# An antibody Fv against a YokE-like PH domain-containing protein

The target is the YokE-like PH domain-containing protein of Alkalihalobacillus trypoxylicola.

Target sequence: MLPIVKQKCVEIRQEIHWTEKRIIESSFHIILDKKQLLIKDEKIPISKILDISYRIDQKQSSIGYLYLHTIHGVRTFHIREDPTYFIEIFKKIRSETEQYG

Starting Fv, numbered sequentially along each chain: VH: QVQLVESGPGLVQPSQSLSITCTVSGFSLTKYDLHWVRQSPGKGLEWLGVILSDDLTFYNAAFISRLSITKDNSKSQVFFKMNSLQPNDTAVYYCDRENNPLHALDYWGQGTLVTVSA VL: DVLMTQSPLSLPVSLGDQASISCRSSQTDLKGVAALLLEWYLQKPGQSPKLLIYKGSNRFYGVPDRFSGSGSGTDFTLKISRVEAEDLGVYYCFQSPVANSTFGGGTKLEIK

Computed backbone of the complex, before any changes:
């Protein structure tokens, strides 16, 4: 599999130690090739992805959201990096590989 | 302030392994992806592989059977190892940072020359 | 395998000339995608390559506006509107490392 584009996502978890609350952030990539998305160990064919949308607040370096609209429902991921290039590439791959008729 | 420095052996005998260390400063390997590229007089620039900030690796298909890229985030070091060197592997080897928003190689090390003796 | 073919191999110019360097991809599918993955690099004598153009046509920070990248399908062009002495060196096209991962063979821009 040769990746075409990647999107960095973050995971936030909270650990509670007696009287202390700790916030742990880690990251991973969503990898797109010409046939599928790879999300950690999961592979989702592009044909099962209806759309990818997002919401970010560019003023604050805050955590935004990436929405993967699949035939089985919506998957939500947290992001800090602008996903518009990733989404543009996804849409071009889909349009150039999925021809109706 | 961003800096990448390759450190390698200079001279390698045929069939031996090559190990190069890329030491980075001014950025974290937990946030940036690092690529390896080599340059030879006969073949020009060749992309060899990448290690992502989350430790995923991808390799040029021509090199995948003999190439391994690893890193140590706490030491700010990326390690390049290639087995079974031949004289046509003589090249300047670069480590390169990917600028994630740009999806392009924005900083290159000075490179290290590796010569495989005949 | 994808092959990136550059032409010309050598481009002699006078200072102030316009220069045009071509890059052609052997890839026959995903041509709209390929155009968004194209990069241009300049290697001056004795130096490492430097990024000029990314995502097909975007100039990297500090790159003068006399450089412009364009192209569609499998044919891409870098233009230099008025060549200066600091522009001399070897120009390489590259499709993004995450995609096709292939450099072109280079075009040497030199004084005739």
């Amino acid at each position: 599999m040769l990746p075409i584009v990647k999107q960095k996502c973050v995971e936030i978890r909270q650990e509670i130690h007696w009287t202390e609350k700790r916030i742990i952030e880690s990251s991973f990539h969503i990898i797109l090739d010409k046939k599928q998305l790879l999300i950690k160990d999961e592979k989702i064919p592009i044909s099962k992805i209806l759309d990818i949308s997002y919401r970010i607040d560019q003023k604050q370096s805050s955590i935004g959201y990436l929405y993967l609209h699949t035939i089985h429902g919506v998957r939500t991921f947290h992001i800090r990096e602008d996903p518009t290039y990733f989404i543009e590439i996804f849409k071009k791959i889909r349009s150039e590989t999925e021809q109706y008729g | 302030q961003v800096q990448l420095v390759e450190s390698g052996p200079g001279l390698v005998q045929p069939s031996q392994s090559l190990s190069i260390t890329c030491t980075v400063s001014g950025f974290s390997l937990t946030k940036y992806d690092l690529h390896w590229v080599r340059q030879s007089p006969g073949k020009g620039l060749e992309w060899l592989g990448v290690i992502l900030s989350d430790d995923l690796t991808f390799y040029n298909a021509a090199f995948i059977s003999r190439l391994s890229i690893t890193k140590d985030n706490s030491k700010s070091q990326v390690f390049f190892k290639m087995n079974s060197l031949q004289p046509n592997d003589t090249a300047v080897y670069y480590c390169d940072r990917e600028n994630n928003p740009l999806h392009a190689l924005d900083y290159w090390g000075q490179g290290t020359l590796v010569t495989v003796s005949a | 395998d994808v092959l990136m073919t550059q032409s010309p191999l050598s481009l002699p110019v006078s200072l102030g000339d316009q220069a045009s360097i071509s890059c052609r991809s052997s890839q026959t599918d995903l041509k709209g995608v390929a155009a968004l993955l194209l990069e241009w690099y300049l290697q001056k004598p004795g130096q490492s390559p430097k990024l000029l153009i990314y995502k097909g046509s975007n100039r990297f920070y500090g790159v003068p506006d006399r450089f412009s990248g364009s192209g569609s399908g499998t044919d891409f062009t870098l233009k230099i509107s008025r060549v200066e002495a600091e522009d001399l060196g070897v120009y390489y096209c590259f499709q993004s490392p995450v995609a096709n991962s292939t450099f072109g063979g280079g075009t040497k821009l030199e004084i005739k």

All structures and rankings here come from computed predictions of the interface, not from binding measurements.

## Contacts across the two chains

The first variant, heavy-chain L52->F + L56->P + E98->T with light-chain V33->G, ranks far lower than the starting design, which serves as the reference. Originally, heavy-chain L52 lies against target K6 and H29, L56 covers target I31, and E98 forms a salt bridge with target K6. Light-chain V33 meets target I89, K92 and I93. Losing both charge and nonpolar surface plausibly matters, but the variant cannot be placed reliably.

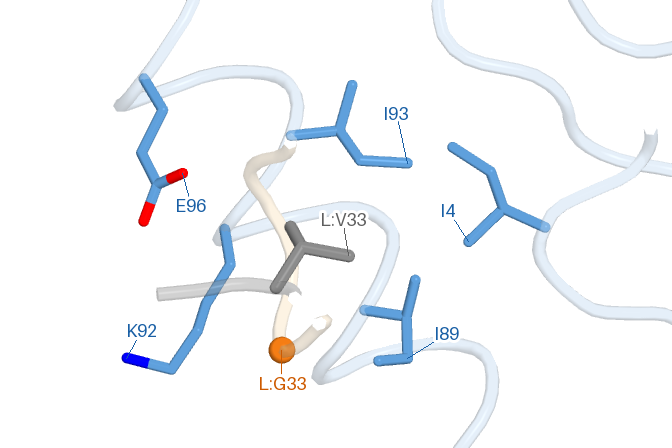
Light-chain V33->G overlaid on the earlier pose near target I89, K92 and I93, with the old side chain gray, the new orange and target residues blue. Only one of the repeated predictions is pictured each time, with dashes for its possible hydrogen bonds; the text goes by what most predictions agree on, which may be fewer bonds.

Heavy-chain Y32->Q + light-chain N100->S leaves the ranking about where it is. Y32 only grazes target K8, and light-chain position 100 only grazes target L2 with either side chain, so there seems little to lose.

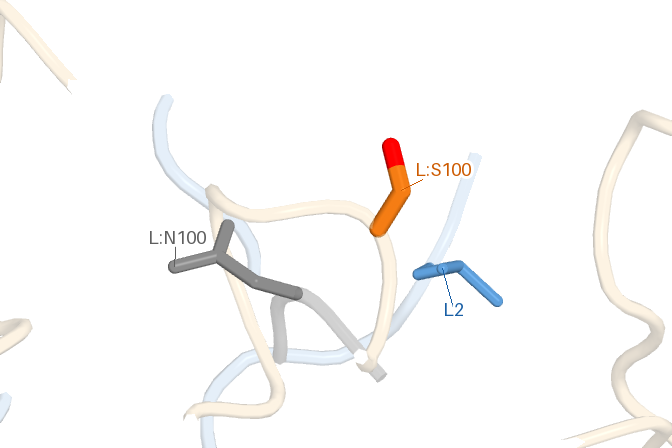
Light-chain N100->S beside target L2.

Heavy-chain S53->A + H103->F is less likely to bind, by the model. F103 keeps the histidine's contact with target Y85 and also reaches target K6, but alanine lacks the hydroxyl for S53's hydrogen bond to target K8. The extra packing may not repay that loss.

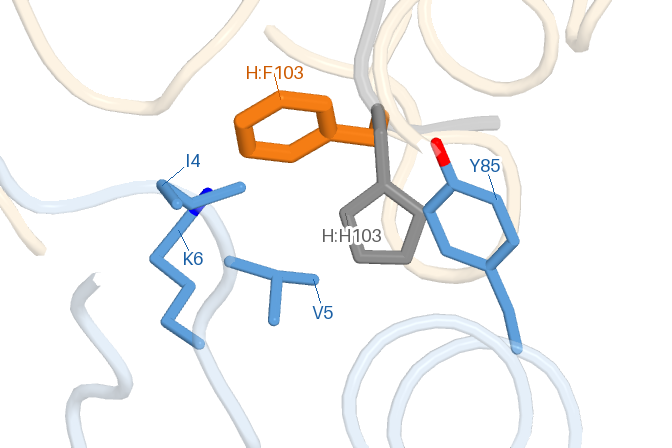
Heavy-chain H103->F with target I4, V5, K6 and Y85.

## CDR-L3, CDR-L1 and their target partners

Light-chain A99->V ranks level with the reference. The backbone hydrogen bond from A99 to target P3 disappears, as does heavy-chain L56's contact with target I31, while light-chain L37 gains target Y85. That backbone bond appears dispensable here.

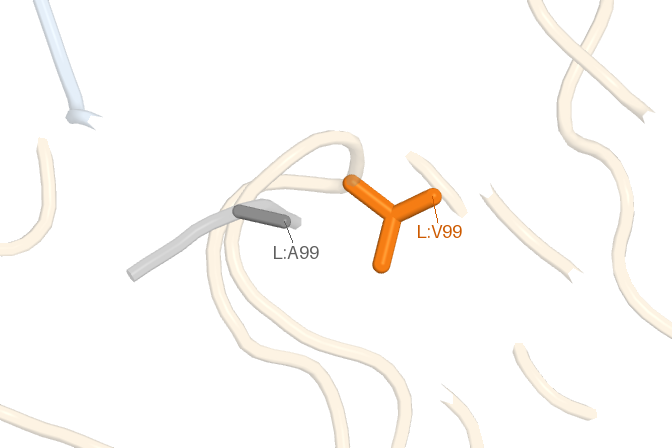
Light-chain A99->V, with the old binder overlaid on the new pose and no target residue close enough to draw.

With light-chain S96->L, the design ranks higher and becomes the reference. Neither residue holds a steady target contact, so the effect is probably indirect, perhaps through loop shape. Light-chain L30 now packs against target E96 and bonds to it through its own backbone, and light-chain A99 packs against target P3. Heavy-chain L56 loses target I31, and light-chain V33 loses target I93.

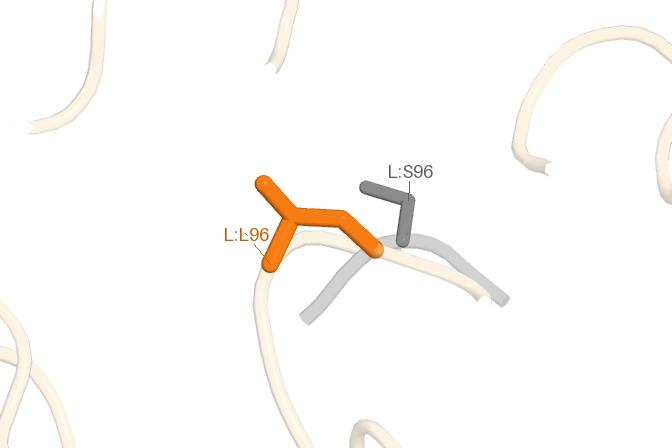
Light-chain S96->L, with no target residue close enough to draw.

Light-chain G32->S + P97->R is far more likely to bind, by the model, and both mutations are carried forward. Glycine offers target E96 only its backbone, whereas serine supplies a hydroxyl that hydrogen-bonds to this helix residue. R97 packs against target I4 as proline does. Light-chain L30 and L37 also pick up target I4, and light-chain A99 regains its backbone bond to target P3, although L30 stops packing against target E96. Either mutation, or both, could account for the gain.

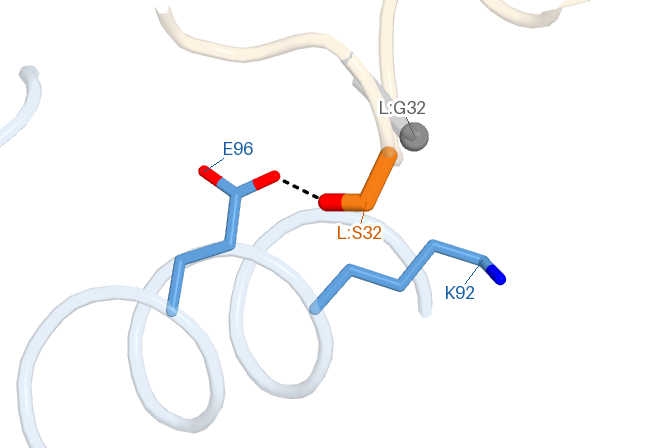
Light-chain G32->S near target K92 and E96.

Light-chain S32->T + A99->P ranks far lower, with no dependable pose. Threonine keeps a hydroxyl but adds a branch beside target E96. Proline restricts the backbone and removes its amide hydrogen where A99 meets target P3. Since valine is tolerated without that backbone bond, distortion of either loop seems a better explanation than the bond alone.

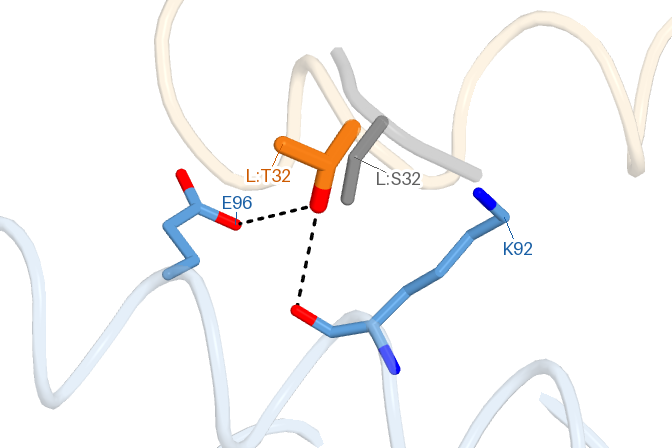
Light-chain S32->T near target K92 and E96.

Heavy-chain L34->V + P101->K with light-chain A35->K + A99->S ranks higher, and this variant is the new reference. Only light-chain position 99 steadily touches the target, and serine preserves alanine's packing and backbone bond with target P3. Light-chain L30, V33 and L36 actually give up packing against target I4, K92 and Y85, respectively. The contacts do not explain the improvement.

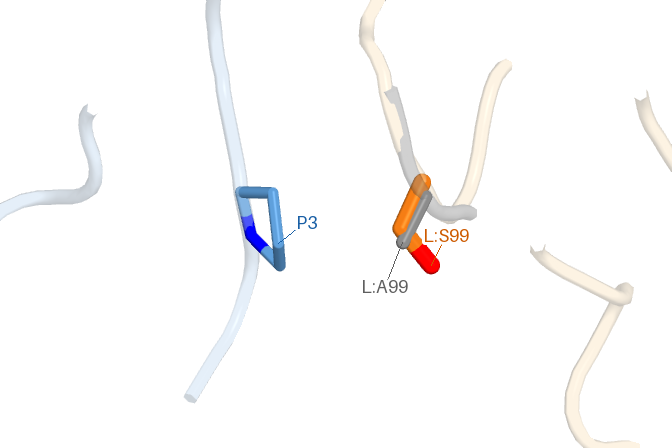
Light-chain A99->S beside target P3.

## The target's helix and strands

Light-chain V33->D + K55->F is much less likely to bind, by the model. In the reference, V33 rests on target I89 and K55 on target Y85, both in the helix. Aspartate would put a charge against a nonpolar side chain, and phenylalanine would replace a flexible lysine with a rigid ring. Either could be costly, though no reliable pose emerges to show it.

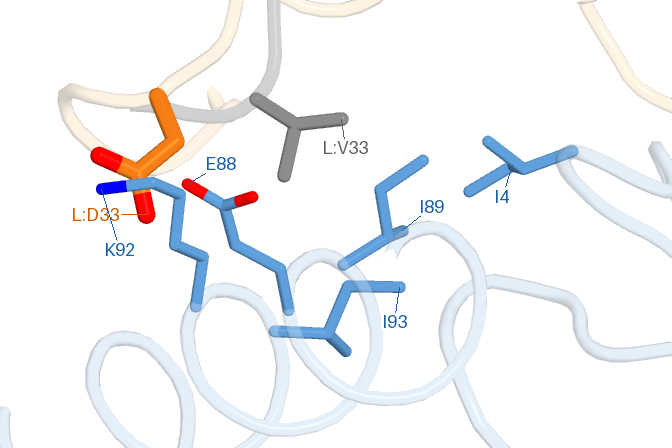
Light-chain V33->D overlaid on the earlier pose near target I89, K92 and I93.

The ranking falls far below the reference with heavy-chain E98->D + light-chain V98->F. The shorter aspartate scarcely reaches target K6, and the salt bridge is gone. F98 still covers target P3 through K6 but loses valine's backbone bond to target I4. Light-chain L30 and S32 also lose their backbone bonds to target E96, suggesting that the disturbance spreads to the helix.

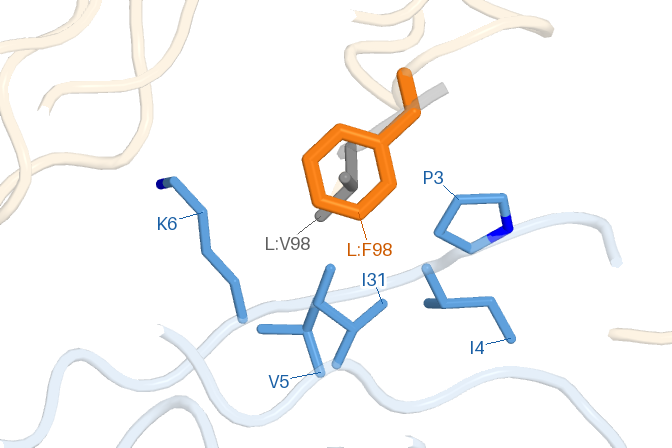
Light-chain V98->F with target P3, I4, V5, K6 and I31.

Heavy-chain N100->Q makes no appreciable difference to the ranking and is not kept. Glutamine packs against target E81 but drops asparagine's hydrogen bond, so this bond to a target loop appears to contribute little.

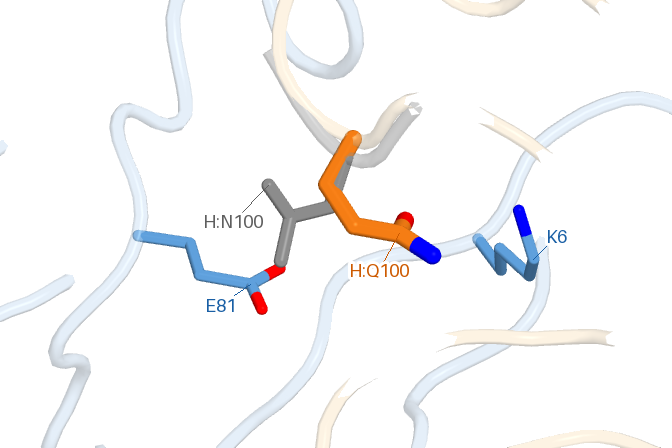
Heavy-chain N100->Q near target K6 and E81.

Heavy-chain D54->E + light-chain R97->P ranks far lower. E54 reproduces aspartate's packing on target F28 and H29 and its hydrogen bonds to H29. Proline still touches target I4 but cannot make the hydrogen bond that R97 has to the backbone of target L2 in the current reference. Light-chain L30 and K31 also lose backbone bonds to target E96. These losses point toward the light-chain mutation, without isolating it.

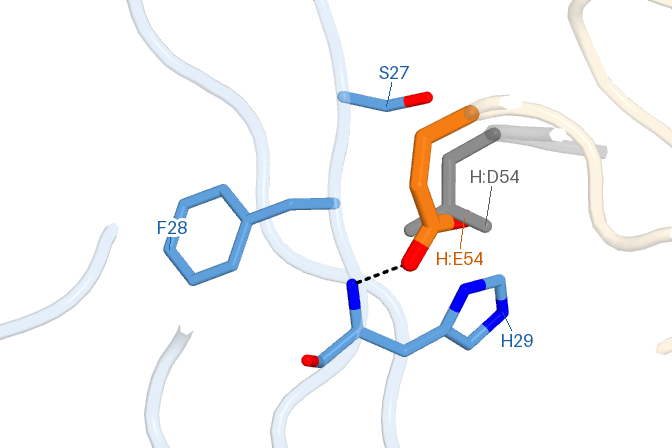
Heavy-chain D54->E with target S27, F28 and H29.

Heavy-chain T30->R is about as likely to bind as the reference, by the model, and is not adopted. Both residues bond to target K8 through their own backbone, which probably makes the side chain unimportant.

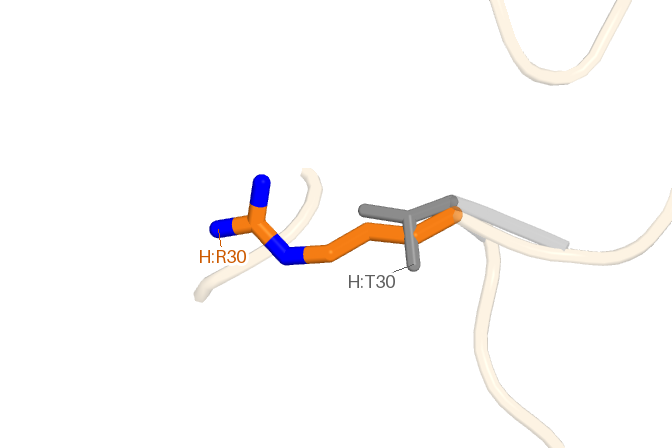
Heavy-chain T30->R, with no target residue close enough to draw.

## CDR-H2 and CDR-L1

Heavy-chain L52->I + light-chain L37->A ranks far below the reference. Isoleucine retains leucine's contacts with target K6 and H29, although heavy-chain F58 loses target I31. Alanine gives up L37's packing on target I4 and merely brushes target Y85. Light-chain L30 moves onto target I4, but this apparently does not make up for the lost nonpolar contacts.

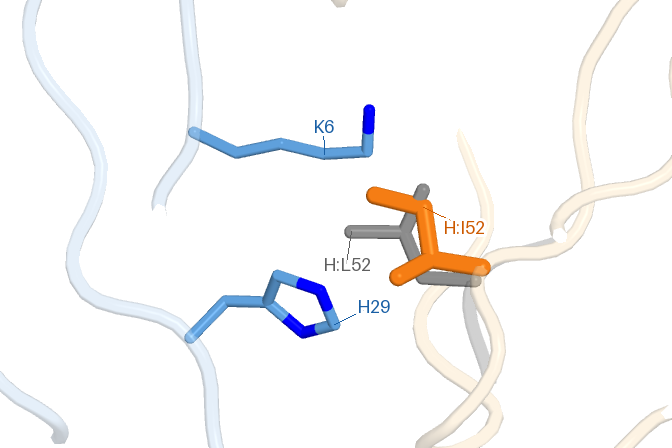
Heavy-chain L52->I against target K6 and H29.

Heavy-chain D33->N + L52->I + D54->T + F58->I is far less likely to bind, by the model, and has no trustworthy pose. Asparagine removes the charge that D33 pairs with target K6. The other mutations reshape CDR-H2 where L52 and D54 meet target H29 and F58 covers target P3 and I31. Their separate effects cannot be resolved.

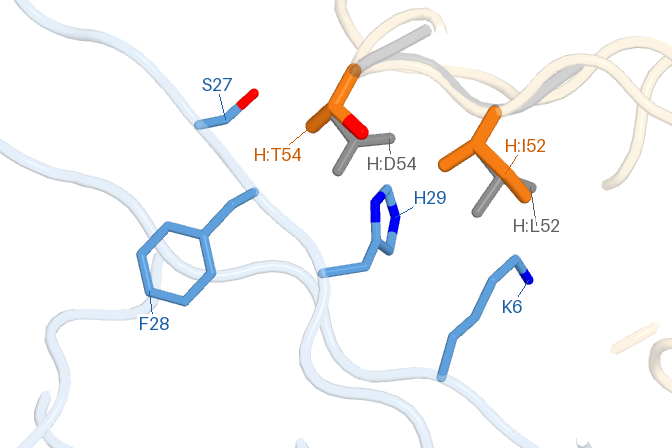
Heavy-chain D54->T + L52->I overlaid on the earlier pose near target K6, S27, F28 and H29.

Heavy-chain D33->W with light-chain D29->Q + S32->Y + S99->M also ranks far lower. The two aspartates form the reference's salt bridges to target K6 and K34, respectively, and neither replacement is charged. Bulky residues also displace the serines at target E96 and P3. Lost charge pairing and crowding are both plausible, but the variant's position is uncertain.

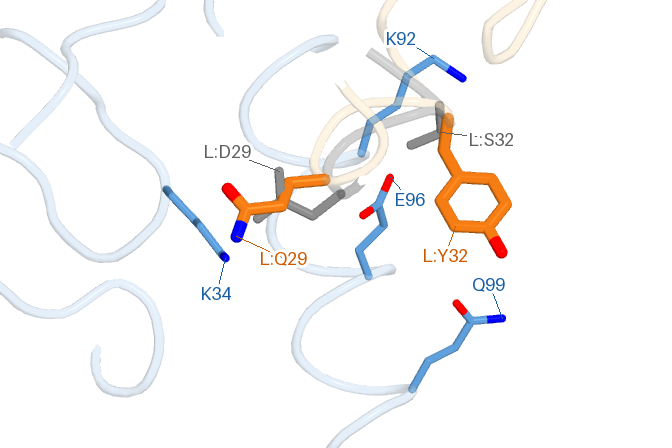
Light-chain S32->Y + D29->Q overlaid on the earlier pose near target K34, K92 and E96.

For heavy-chain D54->I with light-chain L30->E + V33->Y + R97->M, the model rates binding as much less likely. I54 packs along target S27 to H29 without aspartate's hydrogen bonds, and M97 keeps target I4 but loses the bond to target L2. E30 abandons leucine's contacts with target K34 and I93 and barely reaches the like-charged target E96. Y33 trades target I89 for I4, K92, I93 and E96. Broader packing seems unable to replace the specific interactions lost.

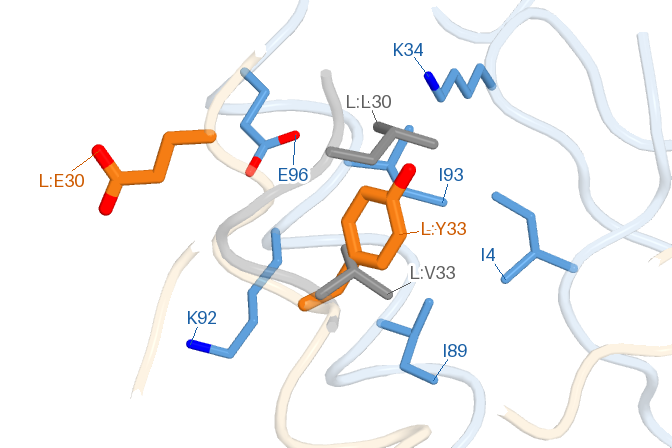
Light-chain V33->Y + L30->E with target I4, K34, I89, K92, I93 and E96.

Heavy-chain D54->A + light-chain L36->V ranks far lower and cannot be positioned with confidence. Alanine removes the carboxylate facing target H29, while valine shortens the side chain that spans target E88, I89 and K92. The strand and helix contacts may both be weakened.

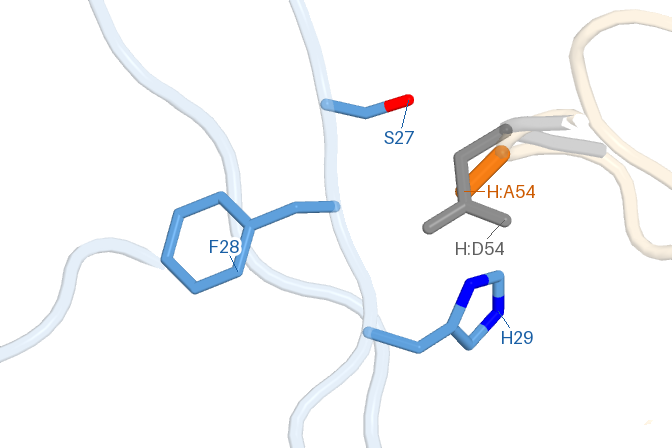
Heavy-chain D54->A overlaid on the earlier pose near target S27, F28 and H29.

## The complete interface

The best design carries heavy-chain L34->V + P101->K and light-chain G32->S + A35->K + S96->L + P97->R + A99->S. It ranks far higher than the starting design, and its interface is predicted with confidence.

Final sequence: VH: QVQLVESGPGLVQPSQSLSITCTVSGFSLTKYDVHWVRQSPGKGLEWLGVILSDDLTFYNAAFISRLSITKDNSKSQVFFKMNSLQPNDTAVYYCDRENNKLHALDYWGQGTLVTVSA VL: DVLMTQSPLSLPVSLGDQASISCRSSQTDLKSVAKLLLEWYLQKPGQSPKLLIYKGSNRFYGVPDRFSGSGSGTDFTLKISRVEAEDLGVYYCFQLRVSNSTFGGGTKLEIK

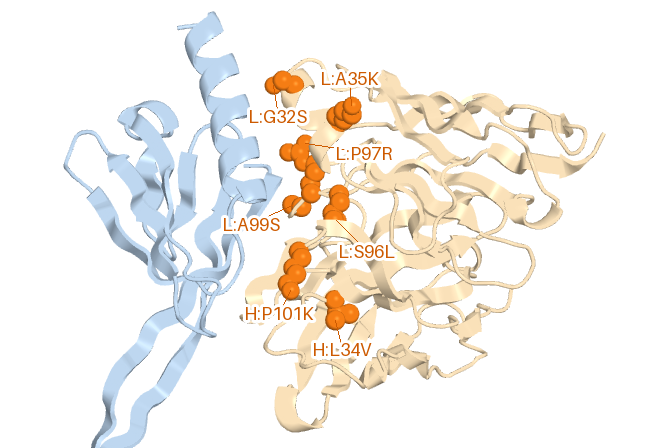
The final complex, with the target pale blue, the binder pale orange and side chains that differ from the start as orange spheres.

On the target's strands, the predictions favor acidic heavy-chain D33 and E98 at target K6, a hydroxyl at heavy-chain position 53 for target K8, and a hydrogen-bonding carboxylate at heavy-chain position 54 for target H29. Heavy-chain L52 and F58 supply the neighboring nonpolar packing.

At the target's N-terminal segment, they favor light-chain L37 and V98 against target I4, light-chain R97 reaching the backbone of target L2, and a small residue at light-chain position 99 beside target P3. Along the helix, they favor aliphatic light-chain L30, V33 and L36 over target I89 and I93, with light-chain S32 and the adjacent backbone bonding to target E96. Light-chain D29 pairs with target K34 nearby, and light-chain L96 appears to help indirectly.

The predictions disfavor neutralizing or shortening the partners of target K6, placing acids on the helix's nonpolar patch, shrinking light-chain L36 or L37, and putting proline at light-chain positions 97 or 99. These warnings come from combined mutations, so each is tentative on its own. Heavy-chain positions 30, 32 and 100 and light-chain position 100 appear to leave room for variation.